Engineer: A tryptophan in a glycine-rich loop marks the site on our target, an AAA domain-containing protein from Gammaproteobacteria.

The target sequence is: MSSYVLWANKGGIGKSTLTFQLANKYARKHPERTVFIIDLSPQCDVSRMVLGGGHFDGEQKILDIMKQSERQTVYQYLRDCVRDVPTGIGWPDISEFIVSPNHIRDPLSMPLPENLKLLCGDFDLERITTMIDQMPDTQGRGGFVESGSHYSKALLSRSFLKRGVADLERKFENVTVFIDTDPYYSVITTHIGLVAAENWITAYSPSSQASQYAVYRSLEFLHNSRDSLSHLISTQDAAFPRPWYDQRDNEISVPNISVPKLSFVLSNMTTSRAAKGEPRYSQPQQLHRQTIDRVQGEVNRILSELRVEQVYKSDHIWSLQRLGLICDYNGIDMSSIQAGAKYPQPDLENYYSVTKSEDNRMQVDAYNKRLDEVVDLL

The starting minibinder, 65 residues long, is: VTKRKFTDEERAPRIKIKRAVRRAARVVIDEMRAKIGAGEEPTDGQRALVEFLKALLAWMKENMD

Folding the sequences together gives this model.
Amino acid sequence: MSSYVLWANKGGIGKSTLTFQLANKYARKHPERTVFIIDLSPQCDVSRMVLGGGHFDGEQKILDIMKQSERQTVYQYLRDCVRDVPTGIGWPDISEFIVSPNHIRDPLSMPLPENLKLLCGDFDLERITTMIDQMPDTQGRGGFVESGSHYSKALLSRSFLKRGVADLERKFENVTVFIDTDPYYSVITTHIGLVAAENWITAYSPSSQASQYAVYRSLEFLHNSRDSLSHLISTQDAAFPRPWYDQRDNEISVPNISVPKLSFVLSNMTTSRAAKGEPRYSQPQQLHRQTIDRVQGEVNRILSELRVEQVYKSDHIWSLQRLGLICDYNGIDMSSIQAGAKYPQPDLENYYSVTKSEDNRMQVDAYNKRLDEVVDLL
Amino acid sequence: VTKRKFTDEERAPRIKIKRAVRRAARVVIDEMRAKIGAGEEPTDGQRALVEFLKALLAWMKENMD
């Protein structure tokens, strides 16, 4: 099983679009795998895209899922964990909350890959922090599941999604998971997403110094402070040695959690230049190349100072410009874009025409090639 | 006999039943906790019911997924 969390400590860098495009490309290149998108963001951007975008009522589809009596969202899964794990009822089955996008998408929309599945986002996700704060203290007596041990509420709550992701391999074969996160959501929810994946993918824009600085601050959030995820895990493990919960039922077994490994640092929204004697899209423009090199040098320096031995990859993804808005609005990935086709546009009466021009064809081909290369390195 | 995967239509009523059993277990556990908080012991019937519902959920996990 391969698991990836897409997280950056700054919004506005196209992270949800990147999650959508990477997961779709991965699903197309690996039809033998089941590929899950988990939307751990109260904004629900990646769920909106997966369920049809703005044009095909993707947001209304989210609201419809939230209103069903058997609500199939990430929030409902986590809520069931809060209620059922501390009491010994057992871990909820995360597969009960998974939806097949093509069974929900408007019939007039283009289908996504059949092996792509969604754990839908939820606009109520922020409420989980209050529910976790209210979890019972389960150092108990009296012979039901809570007796005989003291558990770490901090470690248990952070393990909820990791256990579900691990259980997907039991239910499905050849599993890959992409978790989309929100950089400004609560610390608890951010930790839940981060520890649920083995691999961390982060991104920045070469045109945004704030997003570059946020990459460095993300490393501090994981490793270099008293409030860091690494510090929290180590102090709680020392105070609550394991197994502290597995006395009567294998269903209560709490997985070990750890800081995800930095696997990829991506420059997103990179632009190209035409170099003498080179095709367009052969390399980033000079200022972007310099920024990519500077960010890589600074990440290497910080990892060395932290004494964190991680081998990671660094690469870039081209800017989608208008085509990104069209993909997001129509709920389709770049592999589905066809030259000569017309696509509805947000807030406009007219269609966006993807002409058969060399420029449009080159942009589509270049972006898809970069996604292919990045997916091959995962 | 090879265990087959259920379709989405087949899974929906199974999910509904599993969630109903979880709700029943939550109610019984809440009642037992209220007794303990009042300085009382849960009844033998409450203990037996909780153990039955947990066993049923474990069985459903092995046989209805």

Analyst: Every structure and outcome we discuss is computed, and none is measured.

Engineer: In the binder's first helix, Arg19 forms a salt bridge with target Glu70. What does Arg19 to Gln do?

Analyst: Predicted binding is essentially unchanged, so the start remains the incumbent. Gln still rests against Glu70, suggesting that the charge pairing adds little in this design.

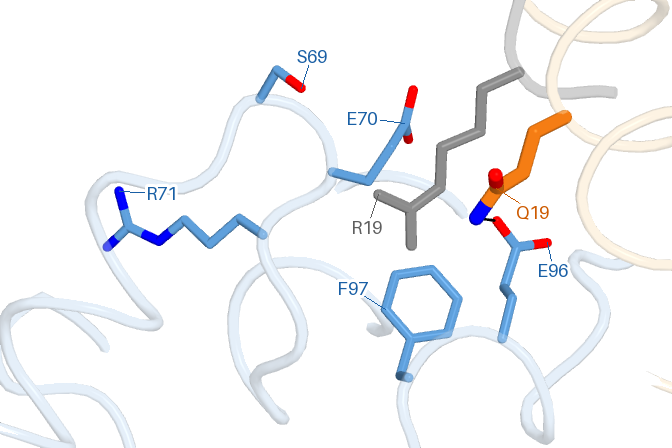
Arg19 to Gln, with the old side chain gray, the new one orange, and target residues including Glu70 and Glu96 blue. In every panel, a dashed line is a polar contact in that particular model; the text goes by what most predictions agree on, which may be fewer bonds.

Engineer: What about Arg19 to Phe with Arg22 to Lys? Arg22 pairs with target Asp84 and hydrogen-bonds to the backbone of that loop tryptophan, Trp91.

Analyst: This mutant is a poorer predicted binder and is dropped. It has no reliable placement on the target, and neither edit can be blamed alone.

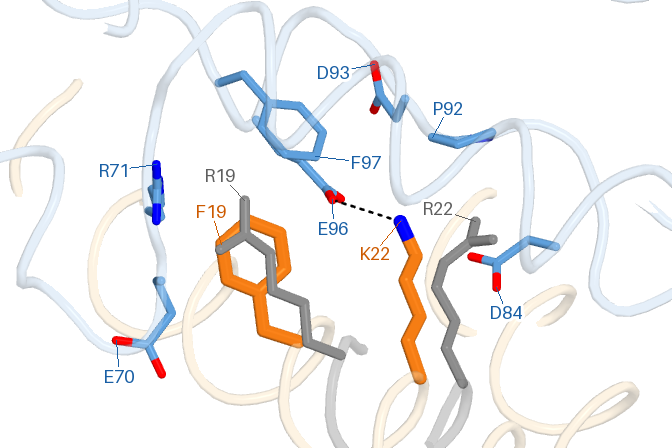
Arg19 to Phe and Arg22 to Lys, near target Glu70, Asp84 and Glu96.

Engineer: Farther along that helix, Arg33 lies against target Phe144. How does Arg33 to Glu fare?

Analyst: It is predicted to boost binding and joins the incumbent. Glu has no lasting contact here, so contacts don't explain the gain. Reversing the charge may suit nearby target arginines.

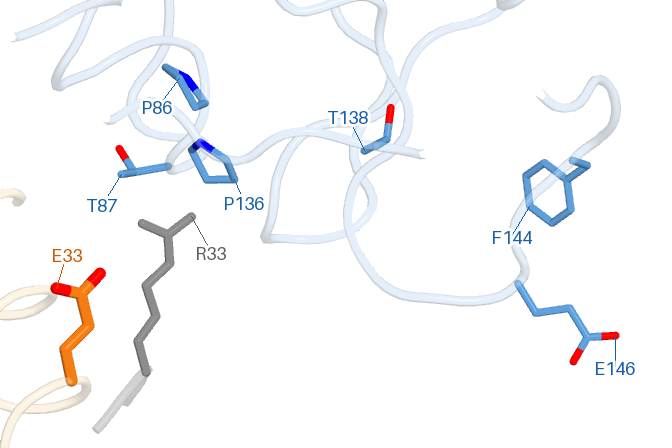
Arg33 to Glu, with target Thr87, Phe144 and Glu146.

Engineer: And Arg26 to Tyr? The arginine leans on target Ile89 and Arg83, despite sharing the latter's charge.

Analyst: The mutant is expected to be a much weaker binder, with no dependable pose, so Arg26 stays. In the starting design it also pairs with target Asp80 and Asp84, an acidic patch that a neutral ring probably serves badly.

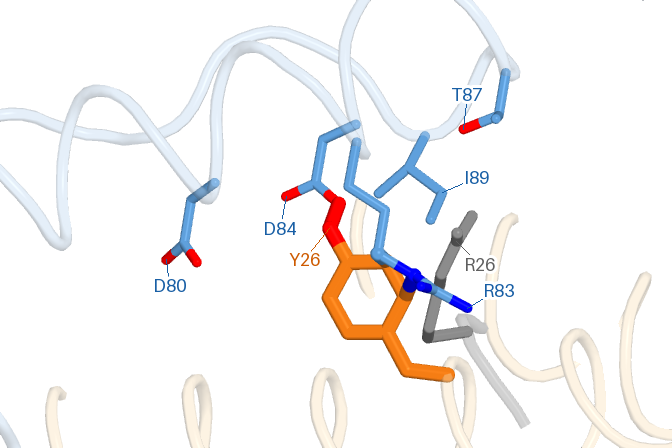
Arg26 to Tyr, among target Asp80, Arg83, Asp84 and Ile89.

Engineer: Suppose the edit is Arg22 to Leu, at the position touching target Asp84 and the Trp91 backbone.

Analyst: That is predicted to diminish binding sharply, and the incumbent stands. No convincing complex emerges. Leucine offers neither charge nor side-chain hydrogen bonds, which likely accounts for the loss.

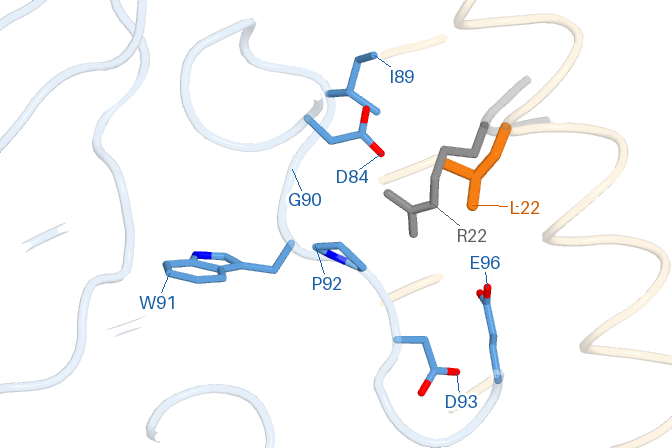
Arg22 to Leu, overlaid on the earlier pose beside target Asp84 and Trp91.

Engineer: Arg4, in the binder's opening loop, has no consistent partner. What comes of Arg4 to Asn?

Analyst: A better predicted binder, which becomes the incumbent. Asn only grazes target Phe172, but the binder shifts. Its Lys3 meets target Glu173 and its Asp8 hydrogen-bonds to target His103, while its Lys5 lets go of target Glu169, Lys171 and Phe172. The benefit may come from that repositioning.

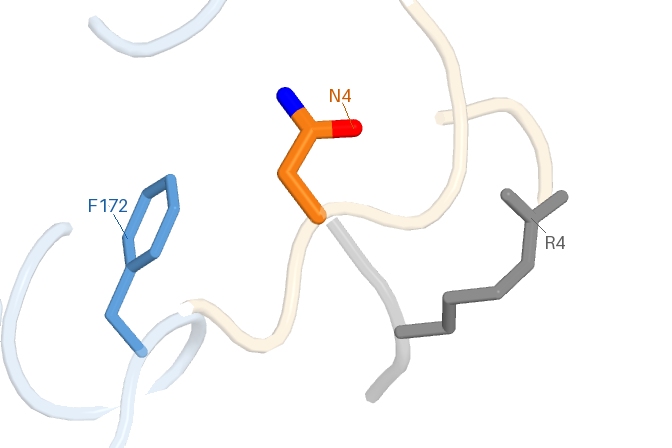
Arg4 to Asn near target Phe172, with the old binder overlaid on the new pose.

Engineer: Binder Arg19 now pairs with target Glu70 and Glu96, touches Phe97, and hydrogen-bonds to the backbones of Glu70, Arg71 and Glu96. What about Arg19 to Met?

Analyst: It is expected to be a weaker binder, so Arg remains. Met still lies against Glu70 and Phe97, but the polar links vanish, as does binder Arg23's bridge to Glu70. Arg19 has a richer network than when Gln replaces it in the starting design, perhaps making it costlier to lose.

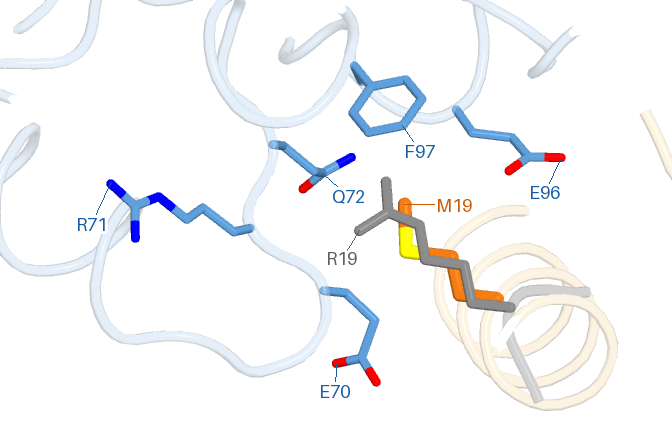
Arg19 to Met, beside target Glu70, Glu96 and Phe97.

Engineer: Take Arg19 to Lys in that same network, plus Met32 to Lys. Met32 just brushes target Arg248.

Analyst: Together they give a far poorer predicted binder with no trustworthy pose, and neither is kept. Lysine may fail to reproduce arginine's hydrogen bonds, or Lys32 may repel Arg248; the effects can't be separated.

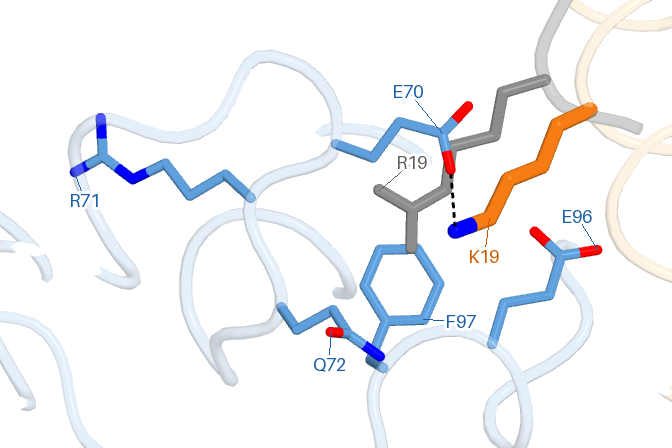
Arg19 to Lys, with target Glu70, Arg71 and Glu96.

Engineer: Binder Lys16 also rests on target Glu70. What happens with Lys16 to Gly?

Analyst: The edit is predicted to diminish binding and is set aside. Gly hardly reaches Glu70. Losing the side chain probably costs packing, and glycine may also loosen the first helix.

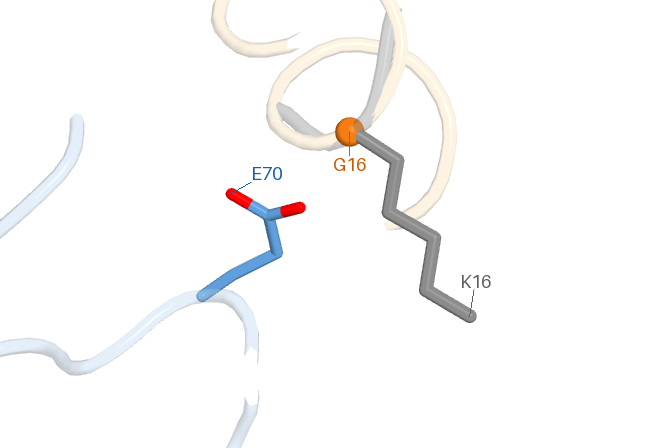
Lys16 to Gly, next to target Glu70.

Engineer: On the binder's second helix, Lys54 touches target Gly88 and Ile89, hydrogen-bonding to the Gly88 backbone. How about Lys54 to Arg?

Analyst: This mutant is expected to be a stronger binder and takes over as incumbent. Arg keeps the backbone bond and now meets target Asn250. Its longer reach plausibly lets it span two target loops.

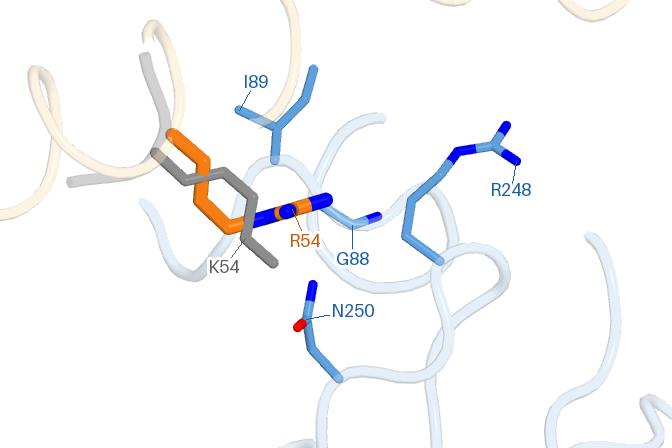
Lys54 to Arg, near target Gly88, Ile89 and Asn250.

Engineer: What of Asp8 to Glu with Glu51 to Met? Asp8 lightly touches target Ser100 and His103, and Glu51 skims target Asn250.

Analyst: Predicted binding holds about level, so the incumbent is unchanged. Glu8 makes only glancing contacts, now including target Ile98, and Met51 finds no regular partner. Both positions seem peripheral.

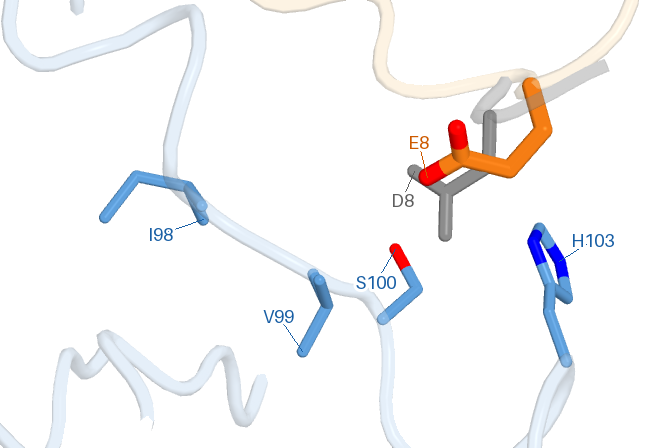
Asp8 to Glu, alongside target Ile98, Ser100 and His103.

Engineer: Binder Asn4 has no persistent contact in the incumbent. Does Asn4 to Asp matter?

Analyst: It makes little predicted difference, and Asn stays. Asp doesn't engage the target either, which fits the idea that the earlier gain owes more to removing arginine than to adding asparagine.

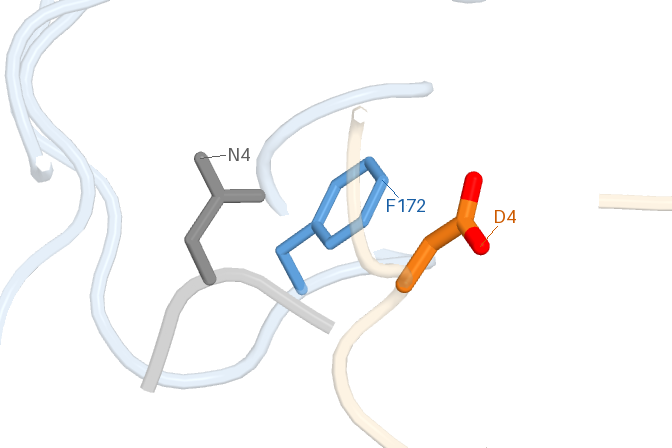
Asn4 to Asp near target Phe172, with the old binder superimposed on the new pose.

Engineer: Then consider Asn4 to Tyr with Arg22 to Trp. Arg22 now bridges to target Asp84, touches Ile89 and Pro92, and bonds to the Gly90 and Trp91 backbones.

Analyst: The pair is predicted to diminish binding greatly and is discarded. Its placement is uncertain. Losing Arg22 is the likelier cause, given the leucine mutant, though Tyr4 may contribute.

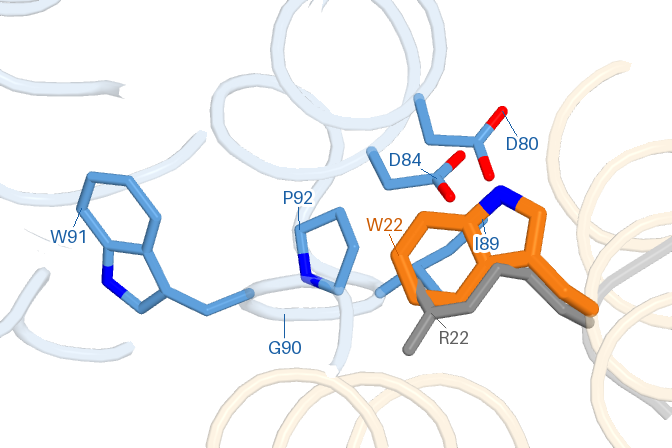
Arg22 to Trp, overlaid on the earlier pose among target Asp84, Gly90 and Trp91.

Engineer: Early in the binder's first helix, Arg11 hydrogen-bonds to the backbone of target Ser95. What does Arg11 to Lys give?

Analyst: A poorer predicted binder, so Arg11 is retained. Lys scarcely contacts Ser95, and binder Arg19 loses its bonds to the target backbone at Arg71 and Glu96. Charge alone seems insufficient without arginine's reach and geometry.

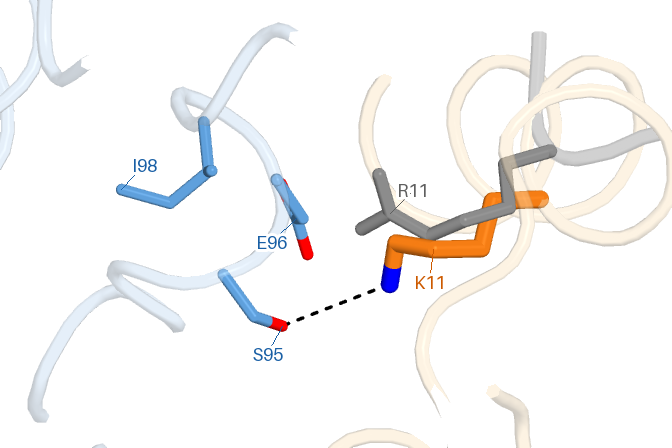
Arg11 to Lys, beside target Ser95, Glu96 and Ile98.

Engineer: How about Ile29 to Glu with Val50 to Phe? Ile29 sits against target Thr87 and Ile89, while Val50, on the second helix, has no stable target contact.

Analyst: The combination is predicted to boost binding, and both edits enter the incumbent. Glu29 still touches Thr87 and forms salt bridges with target Arg83 and Arg248. Phe50 covers target Gly88, Ile89 and Arg248. Charge matching and added packing may both help, but neither edit can take sole credit.

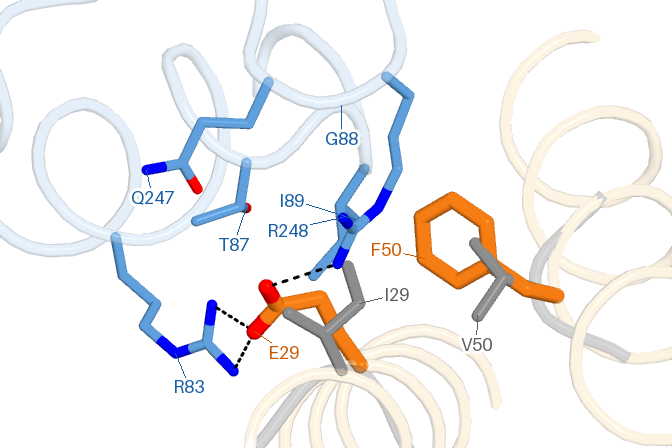
Ile29 to Glu and Val50 to Phe, with target Arg83, Ile89 and Arg248.

Engineer: Which design comes out best overall?

Analyst: The one carrying Arg4 to Asn, Ile29 to Glu, Arg33 to Glu, Val50 to Phe and Lys54 to Arg. It is expected to be a much stronger binder than the start, and its interface is modelled with confidence.

Its sequence is: VTKNKFTDEERAPRIKIKRAVRRAARVVEDEMEAKIGAGEEPTDGQRALFEFLRALLAWMKENMD

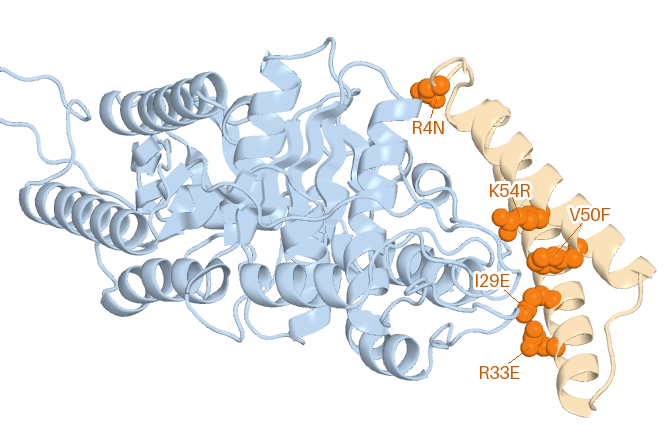
The whole final complex, with the target pale blue, the binder pale orange, and side chains that differ from the start as orange spheres.

Engineer: So what does this target want from a binder?

Analyst: The predictions favor arginines along the first helix, facing target carboxylates and backbone. Binder Arg22 engages Asp84 and the tryptophan loop, Arg26 meets Asp80 and Asp84, Arg19 pairs with Glu70 and Glu96, and Arg11 reaches Ser95.

Farther along, the preferred charge reverses. In the final model, binder Glu29, Asp30 and Glu33 pair with a basic patch formed by target Arg83, Arg141 and Arg248. On the second helix, the predictions favor Arg54 and, alongside Glu29, an aromatic Phe50 over target Gly88 and Ile89.

They argue against hydrophobic or aromatic replacements at binder positions 22 and 26, methionine at 19, lysine at 11, glycine at 16, and arginine at 4 or 33.